Biochemist: The target is glycine cleavage system protein H from an archaeon, a protein that carries glycine-derived intermediates between enzymes on its lipoyl arm. The binder is a nanobody, and both chains are numbered sequentially.
Target: MDEEDIEFTIAHNRRYSNAHLWFQDVKDERVMIGISEYLLADAGAVLRVNLPDQGQEIGEGDVLFSLRTEYEALRFTSPFSLRVTEVNGELESTPETINDSPYDNGWVLIIEPHADADDALLEADEYIEFLQEA
Starting nanobody: QVQLQESGGGLVQAGGSLRLSCAVSGSINNIYVMGWYRQAPGKQREFVASISSGLRTKYRDSVKGRFTISRDNAKNTVYLQMNSLKPEDTAVYYCNAIDVAPEDLWKVTKYWGQGTQVTVSS

Computed backbone of the complex, before any changes:
Amino acid sequence: MDEEDIEFTIAHNRRYSNAHLWFQDVKDERVMIGISEYLLADAGAVLRVNLPDQGQEIGEGDVLFSLRTEYEALRFTSPFSLRVTEVNGELESTPETINDSPYDNGWVLIIEPHADADDALLEADEYIEFLQEA
Amino acid sequence: QVQLQESGGGLVQAGGSLRLSCAVSGSINNIYVMGWYRQAPGKQREFVASISSGLRTKYRDSVKGRFTISRDNAKNTVYLQMNSLKPEDTAVYYCNAIDVAPEDLWKVTKYWGQGTQVTVSS
Repeated sequence: MDEEDIEFTIAHNRRYSNAHLWFQDVKDERVMIGISEYLLADAGAVLRVNLPDQGQEIGEGDVLFSLRTEYEALRFTSPFSLRVTEVNGELESTPETINDSPYDNGWVLIIEPHADADDALLEADEYIEFLQEA
Repeated sequence: QVQLQESGGGLVQAGGSLRLSCAVSGSINNIYVMGWYRQAPGKQREFVASISSGLRTKYRDSVKGRFTISRDNAKNTVYLQMNSLKPEDTAVYYCNAIDVAPEDLWKVTKYWGQGTQVTVSS
């Protein structure tokens, strides 16, 4: 507890939730979603990803997707209502891509939000300040 | 490569004041946030106060109005002025700092100090 420095990376071109998901605006008013390295450093290797169906409607607070890692199971709920437009199908056969490339090839979902997402999300510098408290 | 050095702890009577200091030295990039945590015996470490490089502050509710955090960016030093101290403020106080190296991905490192004891007697 008393000398454990922690090192990780963040992508500064996207926003974050307090559940350690990142949200990056992409074409056609859609948002790409993935997992920050900060969370993954503790969770260990991802062994399985449970993805929603393409086209699925998901409400605020409902399960968006889940992971099984070598150490634990993690559930991620949606911070706002949305429709899933794409899922990263590669994660079904190579889930470790999440660990290897969390900010690039390890993306999980692309979604279409039904509500303004700005209130639920932190800019990169705000996320860093949030991590001080975690 | 980065070291945090706390000072200013000690024994004080209830109602008294102490000022803690924490200096950051070594291979510093950009110190985005500095702060103080505390841990009493048998309890979990808890947040006390933080201050960003833009001087935005946050406080634990139980210390608001009594504690003031400040920083000297030129010295990479954070201060915690603790007034109206109570026995329940007794703890080891830990400094921490978040350093950010702005590359393609921001490289973020969270550093901790060794702690300084604050004891408030009734």
Where does the nanobody sit?

Structural biologist: On two neighboring pieces of the target: the edge strand Ile6 to Ile10 with the acidic loop before it, and the C-terminal helix from Ala124 to Glu133. The nanobody's CDR3 runs along the strand, where Trp106, Val108 and Lys110 form backbone hydrogen bonds with target Ile10, Phe8 and Ile6. CDR1 and CDR2 face the helix. The structures are computed, and every effect we discuss rests on an interface score from a structure prediction model, not on a measurement.

Biochemist: The first round is Lys107Thr + Thr109Val + Lys110Arg, all in CDR3 beside the strand. What happens?

Structural biologist: It is disfavored by the calculation, so the start remains the template. Lys107 forms a salt bridge with target Glu7, and Thr107 keeps only contact. Val109 gains contact with Glu7. Arg110 keeps a hydrogen bond to the backbone of Gln132 but loses the backbone pairing with Ile6. The lost charge pair at Glu7 may contribute, though three changes are mixed here.

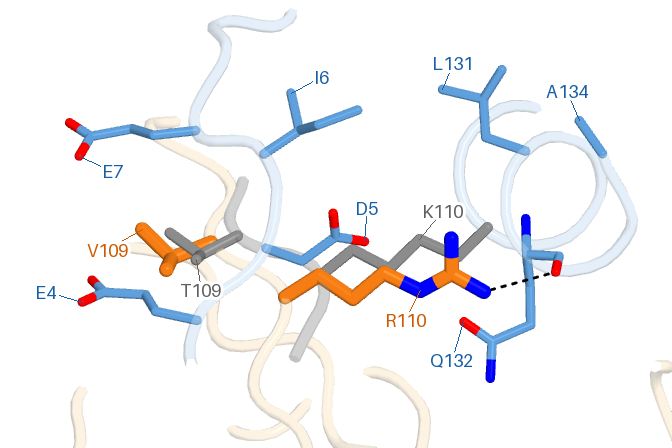
Close-up of Lys110Arg and Thr109Val with target residues Glu4, Asp5, Ile6, Glu7, Leu131, Gln132 and Ala134; the old side chains are gray, the new ones orange and the target's residues blue. These views use one predicted model apiece and draw its polar contacts as dashes; the text follows the consensus of the predictions, so the two can differ.

Biochemist: Next, Tyr32Arg + Leu105Ile + Trp106Arg: one change in CDR1, two in CDR3.

Structural biologist: This variant is much less likely to bind, by the model, and the template stays. In the template, Tyr32 touches Asp125 and Ile128, Leu105 sits against Thr9, Ala11 and Tyr103, and Trp106 covers Ile10, His12, Ala124 and Ile128. The model can't place the variant reliably, so there are no new contacts to compare. Losing Trp106's broad aromatic surface is a plausible cost, but not an isolated one.

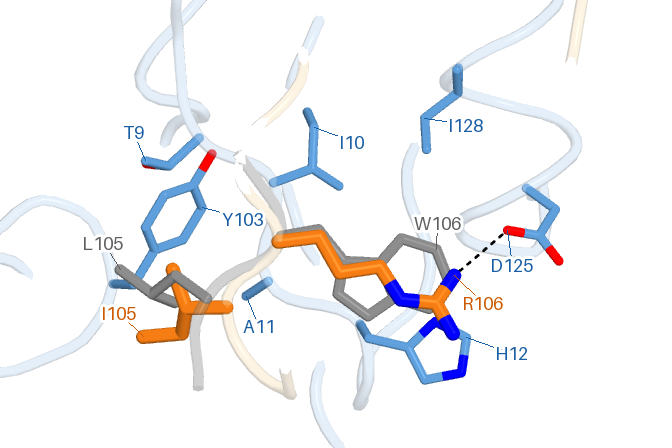
Close-up of Trp106Arg and Leu105Ile with target residues Thr9, Ile10, Ala11, His12, Tyr103, Asp125 and Ile128.

Biochemist: Then comes Tyr32His + Arg56Asn + Lys107Thr + Lys110Arg, spread over all three CDRs.

Structural biologist: The modelled interaction gets weaker, and the start is still the template. His32 keeps the contacts with Asp125 and Ile128, and Arg110 keeps its pairing with Ile6. However, Asn56 loses Arg56's salt bridge with Glu129, and Thr107 again loses the one with Glu7. Two missing charge pairs on an acidic surface are a likely part of the explanation.

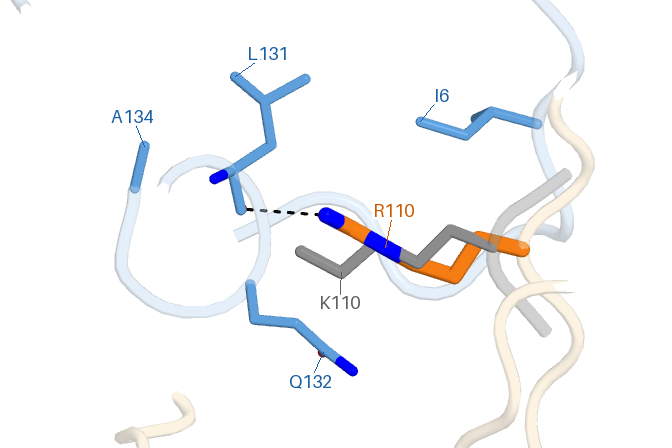
Close-up of Lys110Arg with target residues Ile6, Leu131, Gln132 and Ala134.

Biochemist: What about Ile98Met + Asp104Glu + Thr109Val + Tyr111Leu, all in CDR3?

Structural biologist: This one is predicted to bind better and becomes the template. Met98 still covers Ile128 and Gln132 and now reaches Leu131. Val109 rests against Glu7, Leu111 keeps the contact with Asp5, and Glu104, like Asp104, hardly meets His12. Lys110 loses its side-chain contacts with Gln132, so the gain comes despite a loss there. Met98's extra nonpolar contact may help, but nothing singles it out.

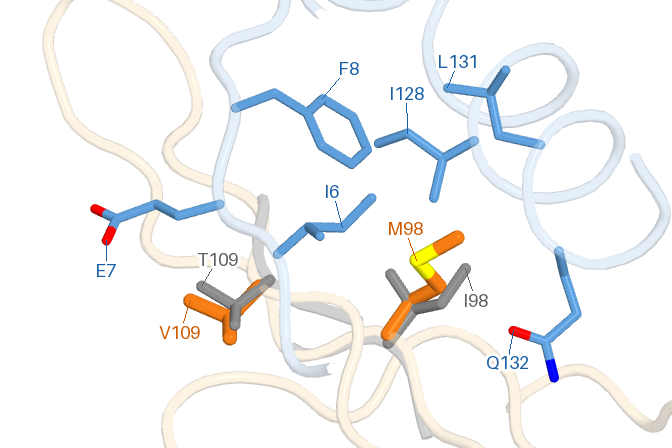
Close-up of Ile98Met and Thr109Val with target residues Ile6, Glu7, Phe8, Ile128, Leu131 and Gln132.

Biochemist: On that template, the round is Glu104Thr + Val108Met + Lys110Phe.

Structural biologist: It is computed to be strongly unfavorable, so the template holds. Val108 and Lys110 are two of the residues whose backbones pair with the strand, at Phe8 and Ile6. The variant has no dependable placement, so its contacts can't be read. Larger side chains at these two positions may fit poorly, but that is a guess.

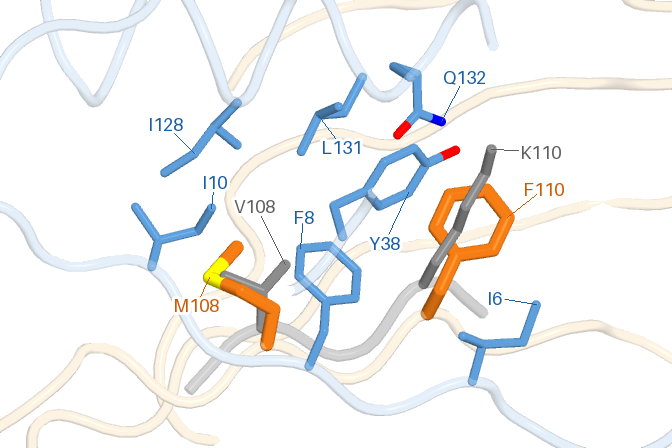
Close-up of Val108Met and Lys110Phe with target residues Ile6, Phe8, Ile10, Tyr38, Ile128, Leu131 and Gln132.

Biochemist: Now Tyr32Lys + Pro102Tyr + Lys110Arg. Position 32 faces the helix, and 110 lies between strand and helix.

Structural biologist: The calculation favors it, and it is carried forward. Lys32 keeps Tyr32's contacts and adds salt bridges with Asp125 and Glu129. Arg110 keeps the backbone pairing with Ile6 and adds hydrogen bonds to Tyr38 and to the backbone of Gln132. Tyr102 only grazes Asp125. A positive charge at 32 suits these two acids, which probably helps. Lys110Arg was also in two losing rounds, so it can't be credited by itself.

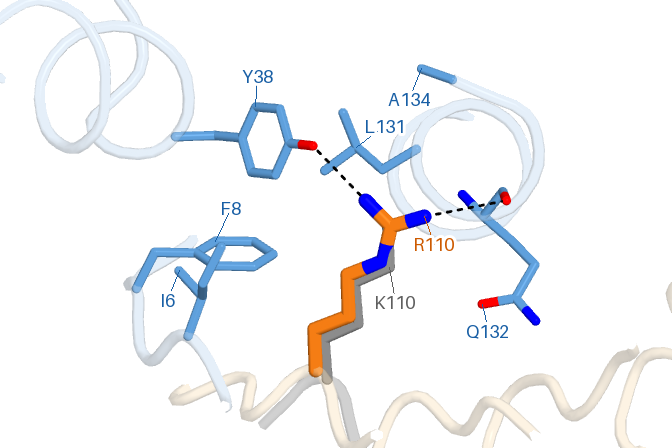
Close-up of Lys110Arg with target residues Ile6, Phe8, Tyr38, Leu131, Gln132 and Ala134.

Biochemist: How does Arg56Tyr + Trp106Tyr + Val109His do?

Structural biologist: The prediction hardly moves, so the template is kept. Tyr56 loses the salt bridge with Glu129, and Lys32 loses its pairing with Asp125. Tyr106 keeps the backbone bond with Ile10 and the contacts with Ile10, His12 and Ala124, but not those with Asp125 and Ile128. His109 still touches Glu7. Tyr106 is still a large aromatic, which may be why so little is lost.

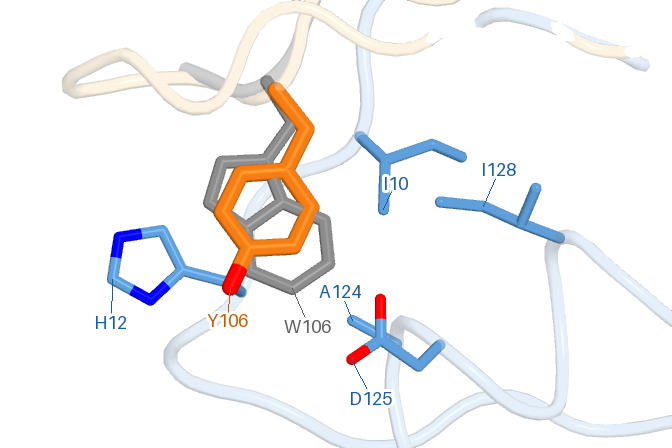
Close-up of Trp106Tyr with target residues Ile10, His12, Ala124, Asp125 and Ile128.

Biochemist: The next round is Lys32Tyr + Arg110His + Leu111Glu.

Structural biologist: The model rates it much less likely to bind, and the template doesn't change. Tyr32 gives up both salt bridges for a hydrogen bond to the backbone of Asp125. His110 turns to Glu7 and loses the pairing with Ile6. Glu111 loses Leu111's contact with Asp5, and repulsion between two acids would be a simple reason for that.

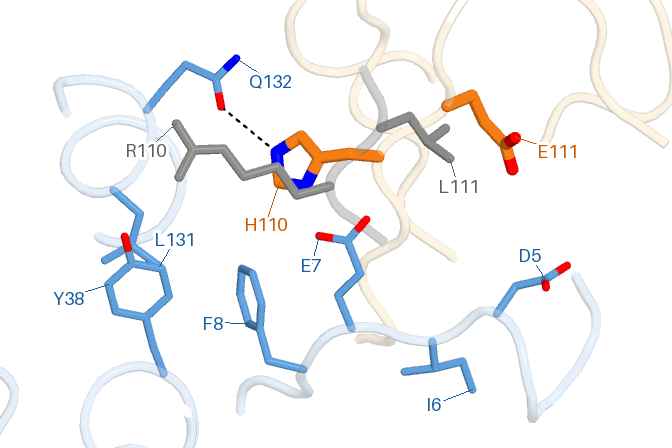
Close-up of Arg110His and Leu111Glu with target residues Asp5, Ile6, Glu7, Phe8, Tyr38, Leu131 and Gln132.

Biochemist: And Lys32Ala + Arg56Asn + Trp106Arg?

Structural biologist: Predicted to bind worse, so the template stands. Arg106 looks good on paper: it keeps the backbone bond with Ile10 and adds a hydrogen bond to His12 and a salt bridge with Asp125, though it loses contact with Ala124. Meanwhile Ala32 and Asn56 drop the salt bridges with Asp125 and Glu129. The new charge pair perhaps doesn't make up for those losses and for the missing aromatic surface.

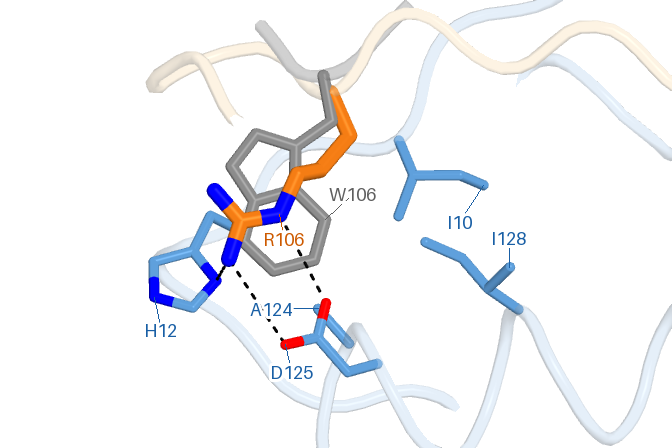
Close-up of Trp106Arg with target residues Ile10, His12, Ala124, Asp125 and Ile128.

Biochemist: Then Asn96Asp + Glu104Ile + Arg110Pro, again all in CDR3.

Structural biologist: The modelled interaction gets far weaker, and the template is retained. Asn96 had a hydrogen bond to Gln132, Glu104 a backbone hydrogen bond to His12, and Arg110 its bonds with Ile6, Tyr38 and Gln132. No trustworthy arrangement replaces them. Proline lacks the backbone N–H of other residues, so Pro110 may well disturb the pairing with Ile6.

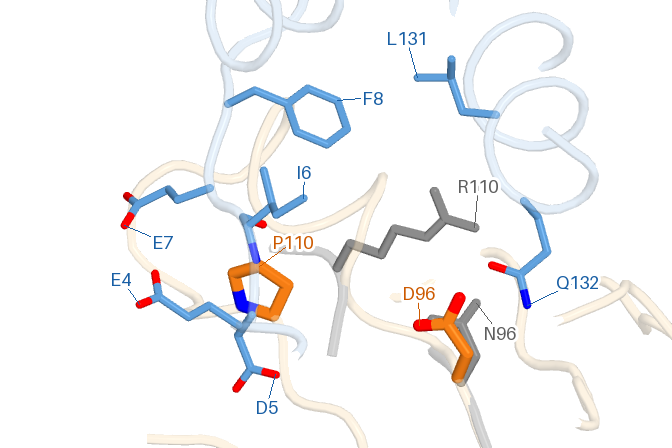
Close-up of Arg110Pro and Asn96Asp, with the variant laid onto the earlier design's pose, and target residues Glu4, Asp5, Ile6, Glu7, Phe8, Leu131 and Gln132.

Biochemist: What does Ser52Glu + Ala97Gly + Trp106Phe do?

Structural biologist: It is strongly disfavored by the calculation, and the template survives. Phe106 keeps the backbone bond with Ile10 and contacts Ile10 and His12, but loses Ala124, Asp125 and Ile128 on the helix. Gly97 only grazes Gln132. Glu52 sits near Glu129, and that like-charge clash is a reasonable suspect.

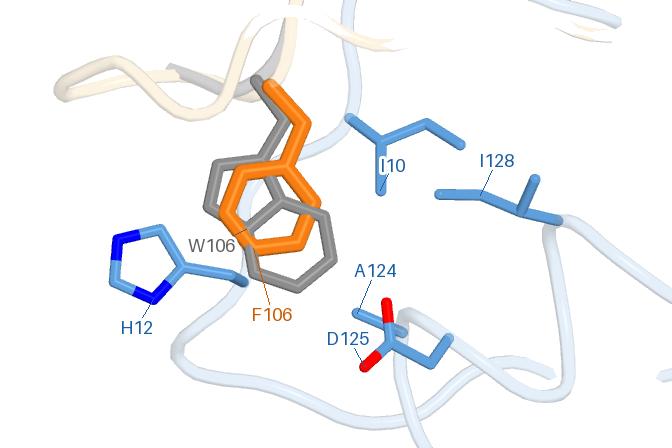
Close-up of Trp106Phe with target residues Ile10, His12, Ala124, Asp125 and Ile128.

Biochemist: Next is Arg56Ser + Val100Ile + Val108Leu.

Structural biologist: The computed effect is very unfavorable, so nothing is carried forward. Ser56 loses the salt bridge with Glu129. Ile100 meets Ile128 as lightly as Val100 does. Leu108 keeps the pairing with Phe8 and even adds contact with Ile10 and Ile128. Tyr56 lost the same salt bridge at little cost, so these contacts don't explain so large a drop.

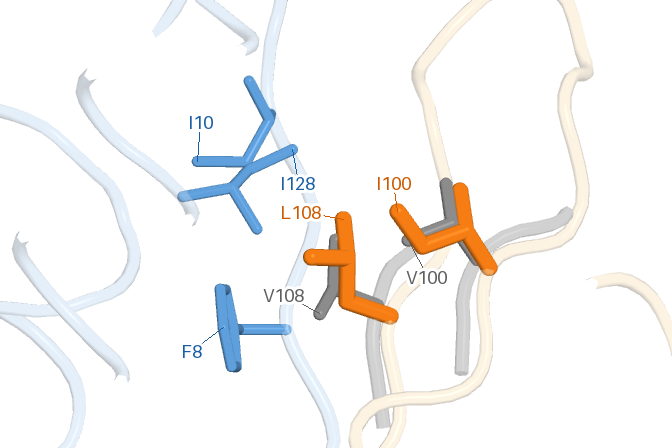
Close-up of Val108Leu and Val100Ile with target residues Phe8, Ile10 and Ile128.

Biochemist: Now Ser50Thr + Lys58Glu + Arg110Lys, two in CDR2 and one in CDR3.

Structural biologist: By the model, it is about as likely to bind as the template, which stays. Lys110 keeps the pairing with Ile6 and bonds to the backbone of Leu131 and Gln132, without Arg110's bond to Tyr38. Thr50 makes only slight contact. Glu58 loses the salt bridge with Glu133 and puts an acid near an acid, yet the contacts don't show why this costs so little.

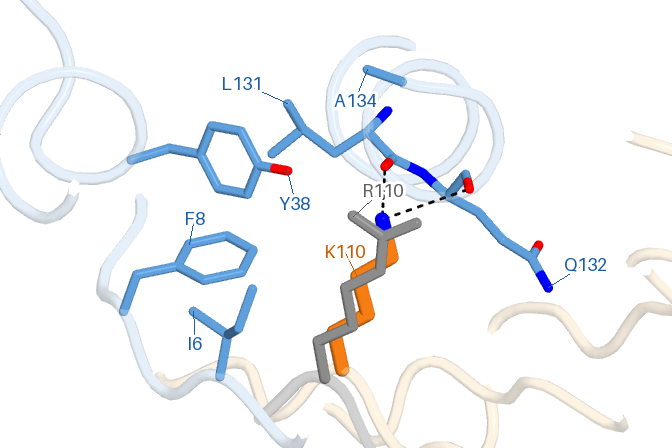
Close-up of Arg110Lys with target residues Ile6, Phe8, Tyr38, Leu131, Gln132 and Ala134.

Biochemist: And Ala97Thr + Val100Trp + Lys107Tyr?

Structural biologist: It is predicted to bind much worse, and the template remains. All three residues make little or no contact in the template: Val100 lies lightly by Ile128 and Lys107 by Phe8. The variant's placement is too uncertain to interpret. The added bulk may not be accommodated, but the contacts can't confirm it.

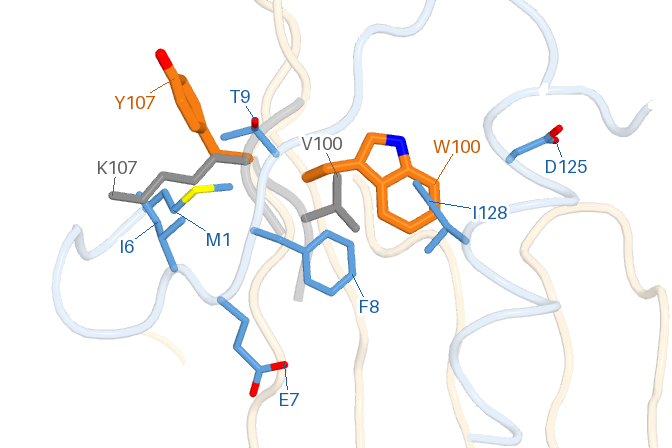
Close-up of Lys107Tyr and Val100Trp with target residues Met1, Ile6, Glu7, Phe8, Thr9, Asp125 and Ile128.

Biochemist: Then Met98Tyr + Glu103Gly + Leu111Arg.

Structural biologist: The calculation favors this combination, and it becomes the template. Tyr98 touches Phe8 and Gln132 as well as Ile128 and Leu131. Gly103 makes a backbone hydrogen bond to His12. Arg111 keeps the contact with Asp5 and adds a salt bridge, a natural match of opposite charges. Arg110 loses its bond to Tyr38. The three changes aren't separated, so the credit is shared.

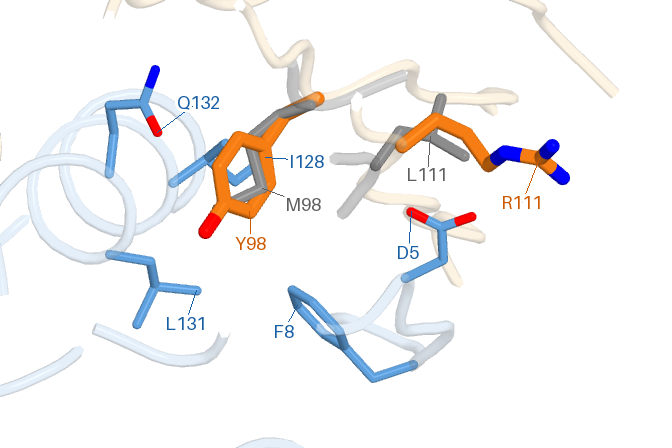
Close-up of Met98Tyr and Leu111Arg with target residues Asp5, Phe8, Ile128, Leu131 and Gln132.

Biochemist: So which design ends up best?

Structural biologist: That last one, predicted to bind far better than the start. Whether it really binds is unknown.
Final nanobody: QVQLQESGGGLVQAGGSLRLSCAVSGSINNIKVMGWYRQAPGKQREFVASISSGLRTKYRDSVKGRFTISRDNAKNTVYLQMNSLKPEDTAVYYCNAYDVAYGELWKVVRRWGQGTQVTVSS

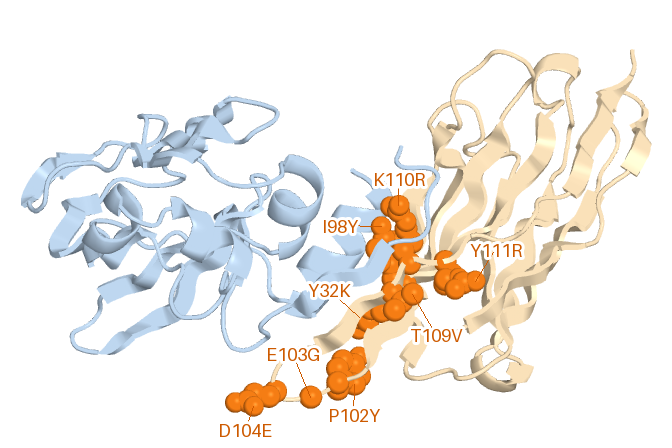
The whole final complex, with the target pale blue, the nanobody pale orange and the side chains that differ from the start shown as orange spheres.

Biochemist: What does this target want from a binder?

Structural biologist: The predictions favor a CDR3 that pairs with the edge strand through the backbones of 106, 108 and 110. Position 106 favors a large aromatic: Trp is best supported, Tyr is tolerated, and Phe and Arg appear only in losing rounds. Val108 is best left alone, since both Met and Leu come with large drops. Position 110 suits Lys or Arg, while Phe, His and Pro all sit in rounds that fall badly.

Position 98 faces a mostly nonpolar patch, Phe8, Ile128 and Leu131, and Met and then Tyr arrive there in winning rounds.

The rest is largely charge. The target offers Asp5, Asp125 and Glu129, and the final design answers with Arg111, Lys32 and Arg56. Arg56 is the least certain, because Tyr replaces it at little cost. Lys58 pairs with Glu133, but its reversal to Glu is also tolerated in company. What to avoid is new acid near Asp5 or Glu129, and bulk at 100 or 107 looks risky. Nearly all of this comes from combined changes, so single changes would be the cleanest next test.